Client: The target is a histidine kinase/HSP90-like ATPase domain-containing protein from Actinomycetes, possibly just one domain of it: MSSDAIADVYLEGPADLTLVDAVHDALADLWSRVPEVSDEDRMLFALAVSEVATNVVEHAEGPEHPTVTIRLEVDATTLTAVMTDDADPALIRLDRVTMPGEDAESGRGLALALAALDDLQHDPTHGNVWLLRRRRRDV

The starting design is a 63-residue minibinder: MSRRRRRDFEEEQRDLLRRFMRRFRRRIAENPGSEEHDKIAEMLIEELKEALEELRERYRRRR

Computed backbone of the complex, before any changes:
């Protein structure tokens, strides 16, 4: 467990489009606490978190109301986001070994997130857990 | 930069991001092959970086 965080923000809510707006407010709060993060890092991290959050919301549509949690963290070297939801496991293909289908529920937005991040992981074992990391370029 | 000017810059930054995300989604819909998605994403990220630099230059000095 890392205790090296300079700042973090936690949010929780239903998987709908208000979550994406809340992410942007949370990021603004995070940047106010660590103003040293470059504008480029802020923008690319926000882009990636927004794309993944949008895919989470789109996967969770339906009569059920899954809860999403998001933790956003800055430490000395890295921007990290951890997102969880309790929806049905998403069929996400993040590598070239398994062919991504155009029918995959979240495939169309993830190329941008993959290009903006240094690491993007998805674990469907117990709901959906997403890990997003971007190394800071201001350090 | 003044507090108001910083807020304006940050709002324009958010608008820029929003426009690029919308453009990306449109280009993906027009090009369903997944290999083209990686190329489109790389191209759009470079365009976004250039647009951010132009925006920063506009706010580098008062207007």
């Amino acid at each position: 467990m890392s205790s090296d965080a300079i700042a973090d923000v936690y949010l929780e809510g239903p998987a709908d489009l208000t979550l994406v707006d809340a992410v942007h407010d949370a990021l603004a709060d995070l940047w106010s606490r660590v103003p040293e993060v470059s504008d480029e890092d802020r923008m690319l991290f926000a882009l990636a978190v927004s794309e993944v959050a949008t895919n989470v919301v789109e996967h969770a549509e339906g009569p059920e109301h899954p809860t999403v949690t998001i933790r956003l963290e800055v430490d000395a070297t890295t921007l990290t986001a951890v997102m969880t939801d309790d929806a049905d496991p998403a069929l996400i293909r993040l590598d070239r070994v398994t062919m991504p289908g155009e029918d995959a529920e979240s495939g169309r937005g993830l190329a941008l997130a993959l290009a903006a991040l240094d690491d993007l992981q998805h674990d469907p074992t117990h709901g959906n857990v997403w890990l997003l990391r971007r190394r800071r370029r201001d350090v | 930069m003044s507090r108001r000017r910083r807020r304006d810059f940050e709002e324009e930054q958010r608008d820029l991001l929003r426009r690029f995300m919308r453009r990306f989604r449109r280009r993906i819909a027009e090009n369903p092959g997944s290999e083209e998605h990686d190329k489109i994403a790389e191209m759009l990220i470079e365009e976004l970086k250039e647009a951010l630099e132009e925006l920063r230059e506009r706010y580098r000095r008062r207007r």

How does it sit?

Consultant: The structures and binding effects here are all computed, not measured. Two binder helices lie against a mostly helical site. Binder L16, L17, L48 and L52 gather around target M43, while binder F24, A41 and I45 meet target L112. Binder R25, K49 and R56 form salt bridges with target E51, E40 and D39, respectively.

Client: What does P32->G do? That binder loop proline has no lasting target contact.

Consultant: The candidate ranks lower than the start and has no reliable placement on the target. Glycine may loosen a loop that holds the helices in register.

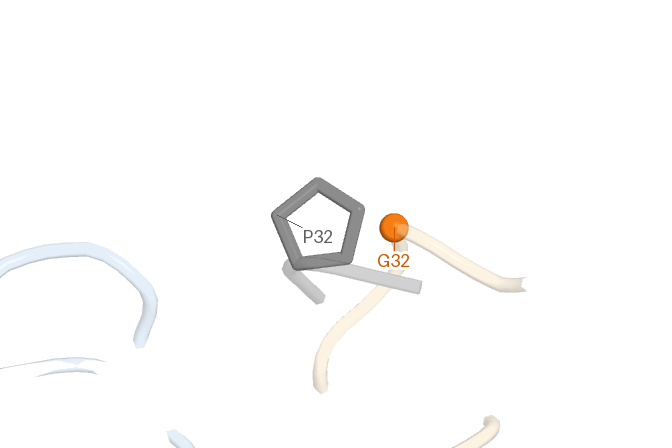
P32->G, with the old side chain gray and the new one orange; target residues, blue in close-ups, are too distant to appear here. Here and below, any dashes link polar atoms that lie close in one sampled model; the description keeps to bonds found in a majority of the models.

Client: And L17->I? The leucine rests against target M43, A46 and L47.

Consultant: It is predicted to impair binding, and no convincing bound arrangement emerges. Isoleucine branches nearer the backbone, which may suit both the helix and this patch less well.

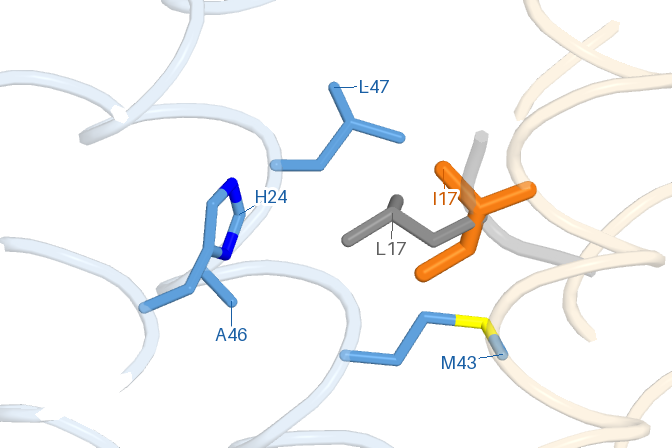
L17->I beside target H24, M43, A46 and L47.

Client: What about F24->Y, where the ring touches target G109 and L112?

Consultant: It scores below the start. The binder's position becomes uncertain, so the contacts cannot say what the added hydroxyl does.

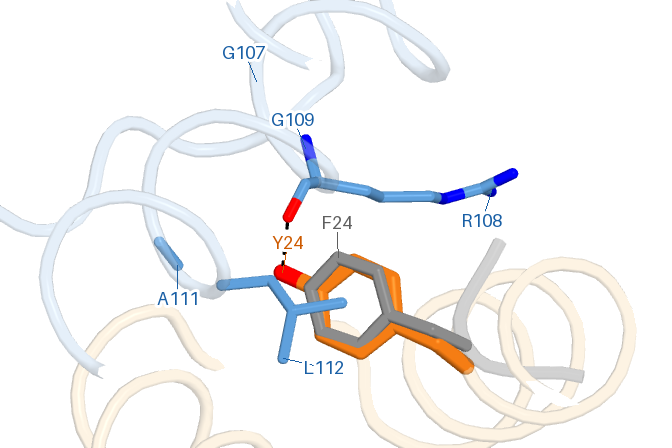
F24->Y with target R108, G109, A111 and L112.

Client: The binder's own M43 makes no consistent target contact. How does M43->E fare?

Consultant: It ranks far higher and becomes the running best. The glutamate has no steady partner on the target either. Elsewhere, binder R14 gains a hydrogen bond to the backbone of target H24, binder M21 reaches target L47, and binder F24 loses target G109. The effect is presumably indirect: a negative charge may stabilize the helices of this arginine-rich binder.

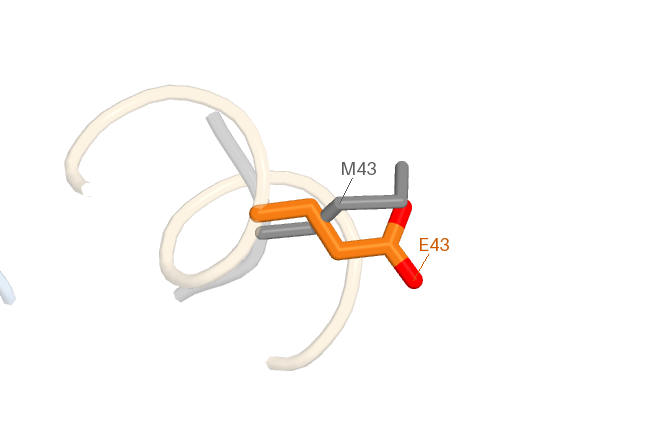
Binder M43->E, with no target residue near enough to draw.

Client: On that background, what about L48->W? The leucine touches target M43.

Consultant: It is expected to reduce affinity sharply, and the binder has no dependable docking position. Tryptophan is probably too bulky for this spot.

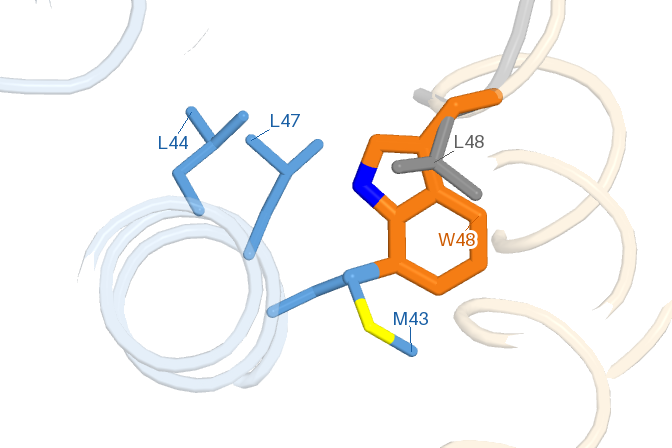
L48->W near target M43, L44 and L47.

Client: Binder H37 now lies against target R108. What follows from H37->Q?

Consultant: The candidate ranks lower. Glutamine only grazes target A111, and binder R14 loses its hydrogen bond to target H24. The flat histidine ring may offer the target arginine a better surface.

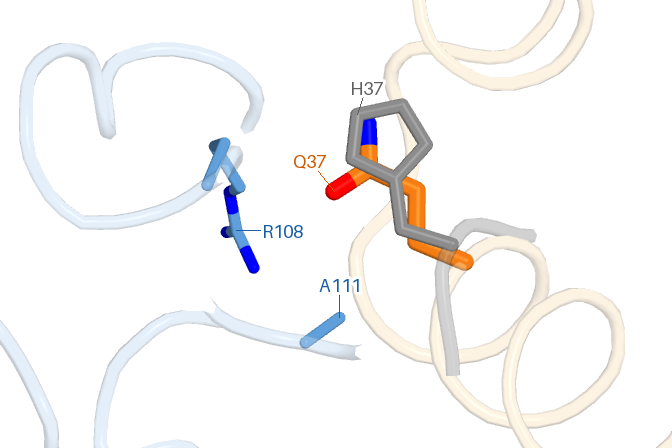
H37->Q with target R108 and A111.

Client: And Q13->M? In the running best, that glutamine contacts target M43.

Consultant: It is predicted to improve binding greatly, and is carried forward. Methionine lies against both target D39 and M43, and binder E10 gains a salt bridge with target R42. A flexible nonpolar chain likely extends the hydrophobic cluster around target M43 without the cost of burying an amide.

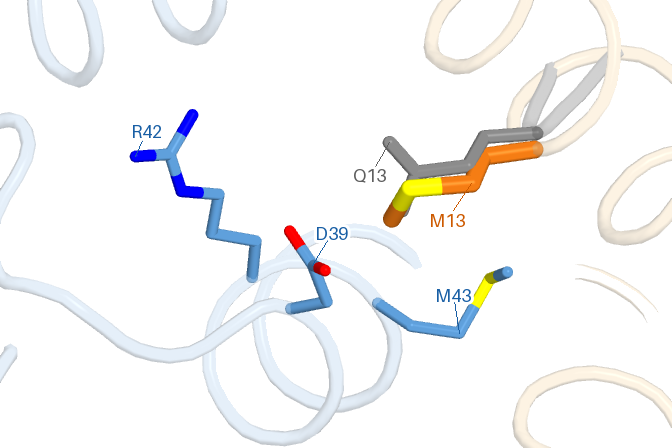
Q13->M beside target D39, R42 and M43.

Client: Binder I45 touches target L44, L47, L112, A115 and A116. What does I45->V do?

Consultant: It scores far below the running best. Valine keeps only target L44, and binder H37 comes away from target R108. Although valine is just one carbon smaller, it apparently cannot span this hydrophobic patch.

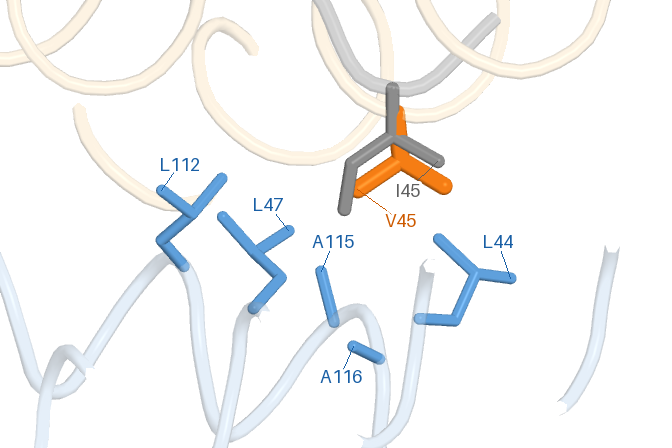
I45->V among target L44, L47, L112, A115 and A116.

Client: What about M21->Q, where methionine meets target L47, S50 and E51?

Consultant: That substitution is expected to enhance affinity, and it joins the running best. Glutamine retains the contact with target L47 and hydrogen-bonds to target S50 and E51. This patch is partly polar, so an amide of similar length probably satisfies groups that methionine merely covers.

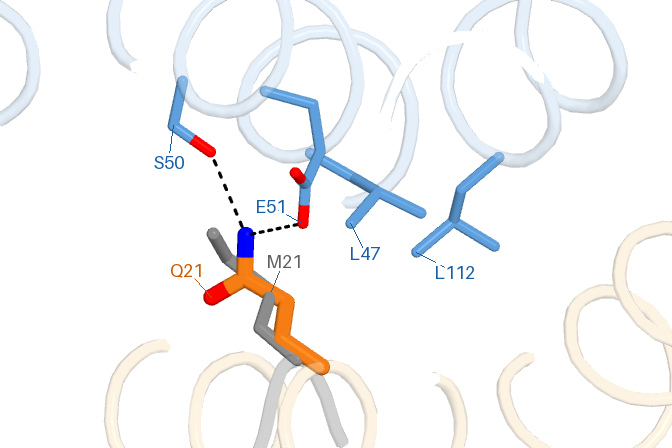
M21->Q with target L47, S50, E51 and L112.

Client: Binder R56 leans on target D39 and forms a salt bridge with it. How does R56->Q compare?

Consultant: It ranks about level, so arginine stays. Glutamine hydrogen-bonds to the same aspartate, suggesting that a neutral polar partner can serve here.

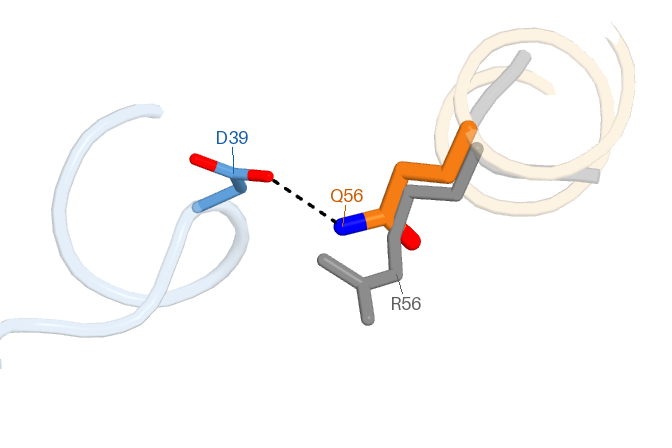
R56->Q beside target D39.

Client: And E42->R? That binder glutamate just brushes target A115.

Consultant: Predicted binding is essentially unchanged, and the substitution is not kept. Arginine makes the same faint contact, so charge seems to matter little here.

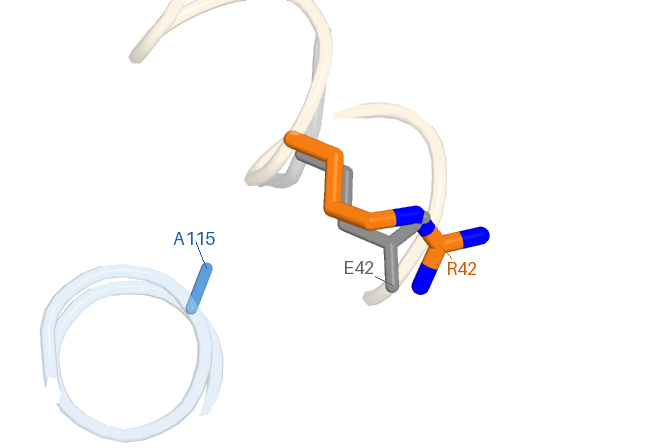
E42->R near target A115.

Client: What does L17->F do to the leucine's site on target M43, A46 and L47?

Consultant: The candidate ranks lower. Phenylalanine keeps those neighbors and adds target H24, but binder R14 loses both its contact with that histidine and its salt bridge to target D25. The ring may displace the arginine. Together with the isoleucine result, this suggests that leucine's particular shape matters.

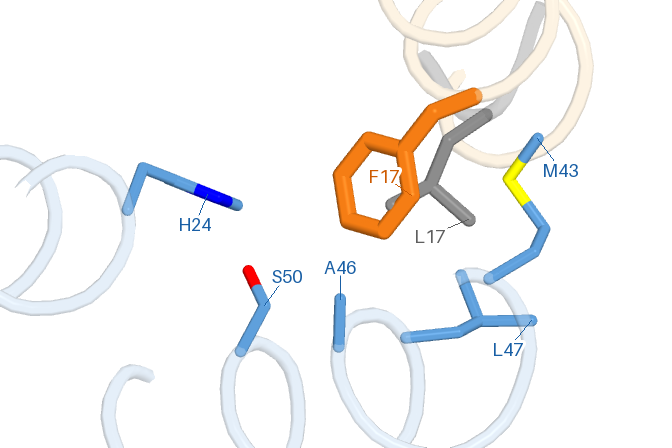
L17->F among target H24, M43, A46, L47 and S50.

Client: How about L48->F, replacing the leucine that rests on target M43?

Consultant: It is predicted to impair binding, even though the ring reaches target L44 and L47 as well as M43. Crowding would fit both this loss and the larger one with tryptophan. Touching more of the target need not mean fitting better.

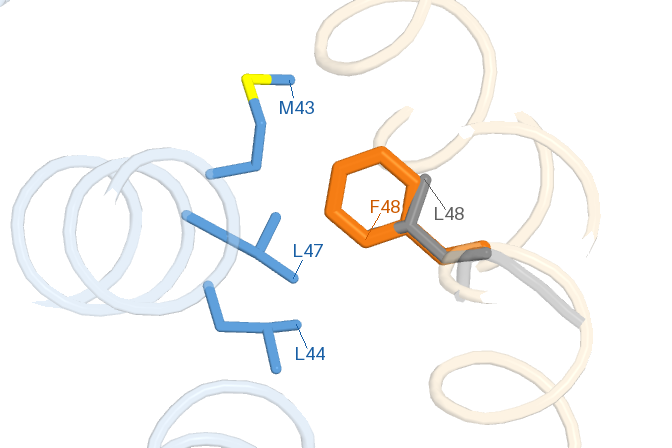
L48->F with target M43, L44 and L47.

Client: And E42->L, at the binder glutamate that skims target A115?

Consultant: It scores about the same, so glutamate remains. Leucine sits more firmly on target A115, while binder R14 loses its salt bridge to target D25. The two may offset each other, or the position may simply be tolerant.

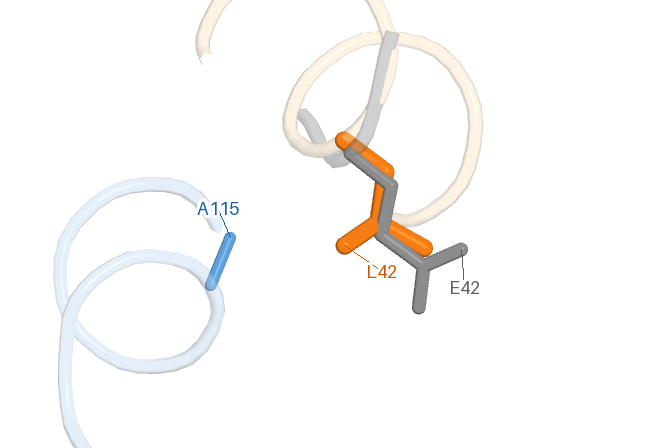
E42->L beside target A115.

Client: Binder L52 lies across target D39, E40 and M43. What happens with L52->F?

Consultant: It is expected to reduce affinity. The ring keeps target D39 and M43 but not E40. Binder M13 also loses target D39, and binder L16 loses target M43, so the larger side chain may prop the neighboring helix away.

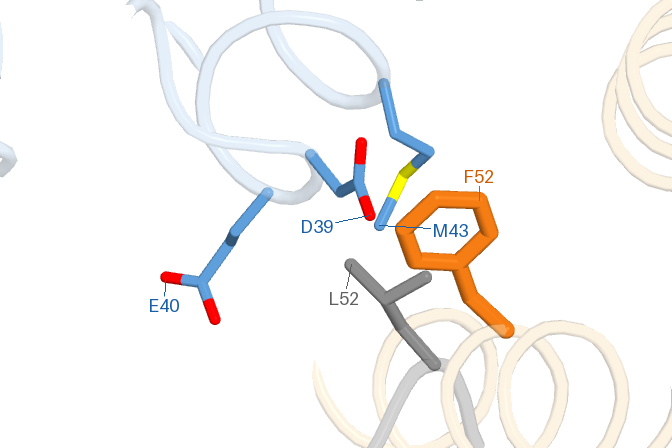
L52->F near target D39, E40 and M43.

Client: What about M13->Y, where methionine covers target D39 and M43?

Consultant: It ranks far lower. Tyrosine makes only glancing contact with target R42, M43 and A46, although binder K49 gains a salt bridge to target E40. A rigid ring probably cannot bend into the space that methionine fills.

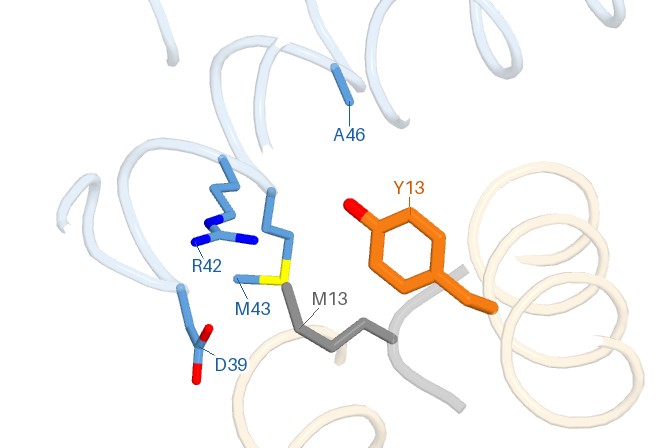
M13->Y with target D39, R42, M43 and A46.

Client: Binder R14 touches target H24 and pairs with target D25. How does R14->W fare?

Consultant: It scores on a par with the running best, which keeps its arginine. Tryptophan contacts target V20, H24 and A46. Binder E11 gains a hydrogen bond to target H24, and binder K49 a salt bridge to target E40. These gains may compensate for the lost charge pair.

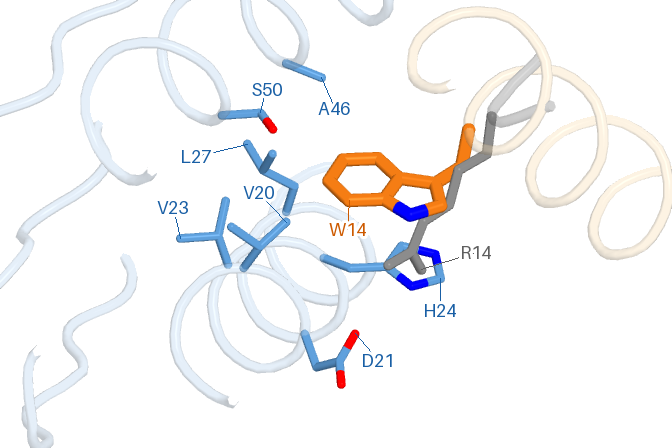
R14->W among target residues including V20, H24 and A46.

Client: What does F24->Y do in the present background, where the ring contacts target L112?

Consultant: It ranks about the same and is not adopted. Tyrosine keeps target L112 and hydrogen-bonds to the backbone of target R108, perhaps only repaying the cost of taking its hydroxyl out of water. The same substitution scores below the starting design, so its effect appears to depend on the rest of the binder.

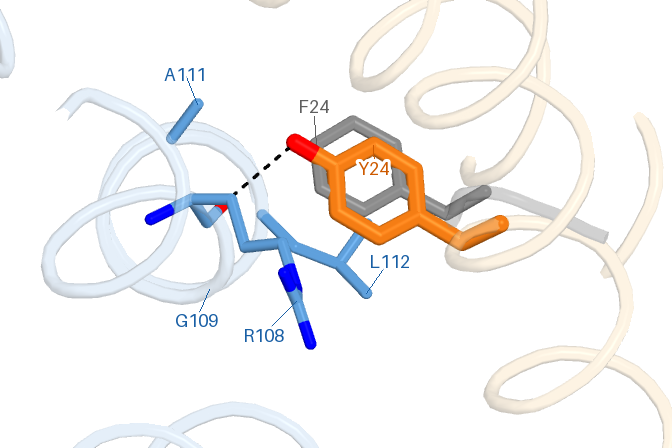
F24->Y beside target R108, G109, A111 and L112.

Client: And L44->V? The binder's L44 also touches target L112.

Consultant: Expected affinity hardly moves, and leucine stays. Valine still reaches target L112, which may be all this position needs.

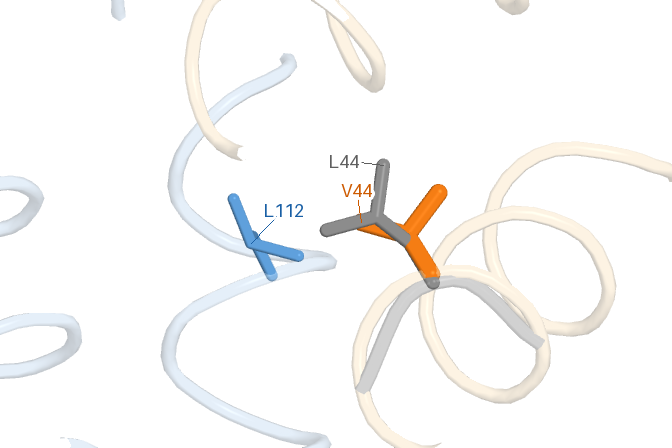
Binder L44->V near target L112.

Client: Which design comes out best overall?

Consultant: The one carrying Q13->M + M21->Q + M43->E, which ranks far higher than the start and has a confidently predicted interface: MSRRRRRDFEEEMRDLLRRFQRRFRRRIAENPGSEEHDKIAEELIEELKEALEELRERYRRRR

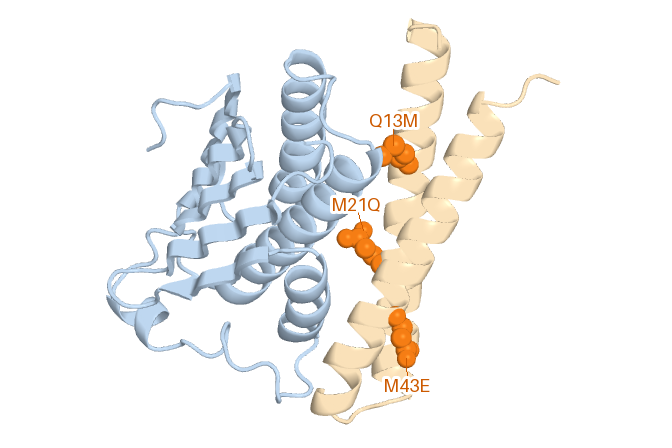
The final complex, with the target pale blue, the binder pale orange, and the side chains changed by Q13->M + M21->Q + M43->E as orange spheres.

Client: So what does this target want from a binder?

Consultant: The predictions favor a closely fitted, nonaromatic cluster around target M43, with methionine at binder position 13 and leucines at 17, 48 and 52. They also favor isoleucine at binder 45, reaching across target L44, L112 and A115.

Beside that core, they favor glutamine at binder 21 to hydrogen-bond with target S50 and E51. Histidine is preferred to glutamine at binder 37, and glutamate to methionine at binder 43, away from the interface. Salt bridges line the edges, though those from binder 14 and 56 can be traded for other contacts. Binder 42 and 44 tolerate the substitutions tried, as does 24 in the final background.

The changes to avoid are aromatic rings at binder 13, 17, 48 and 52, isoleucine at 17, a shorter side chain at 45, and glycine in place of the loop proline.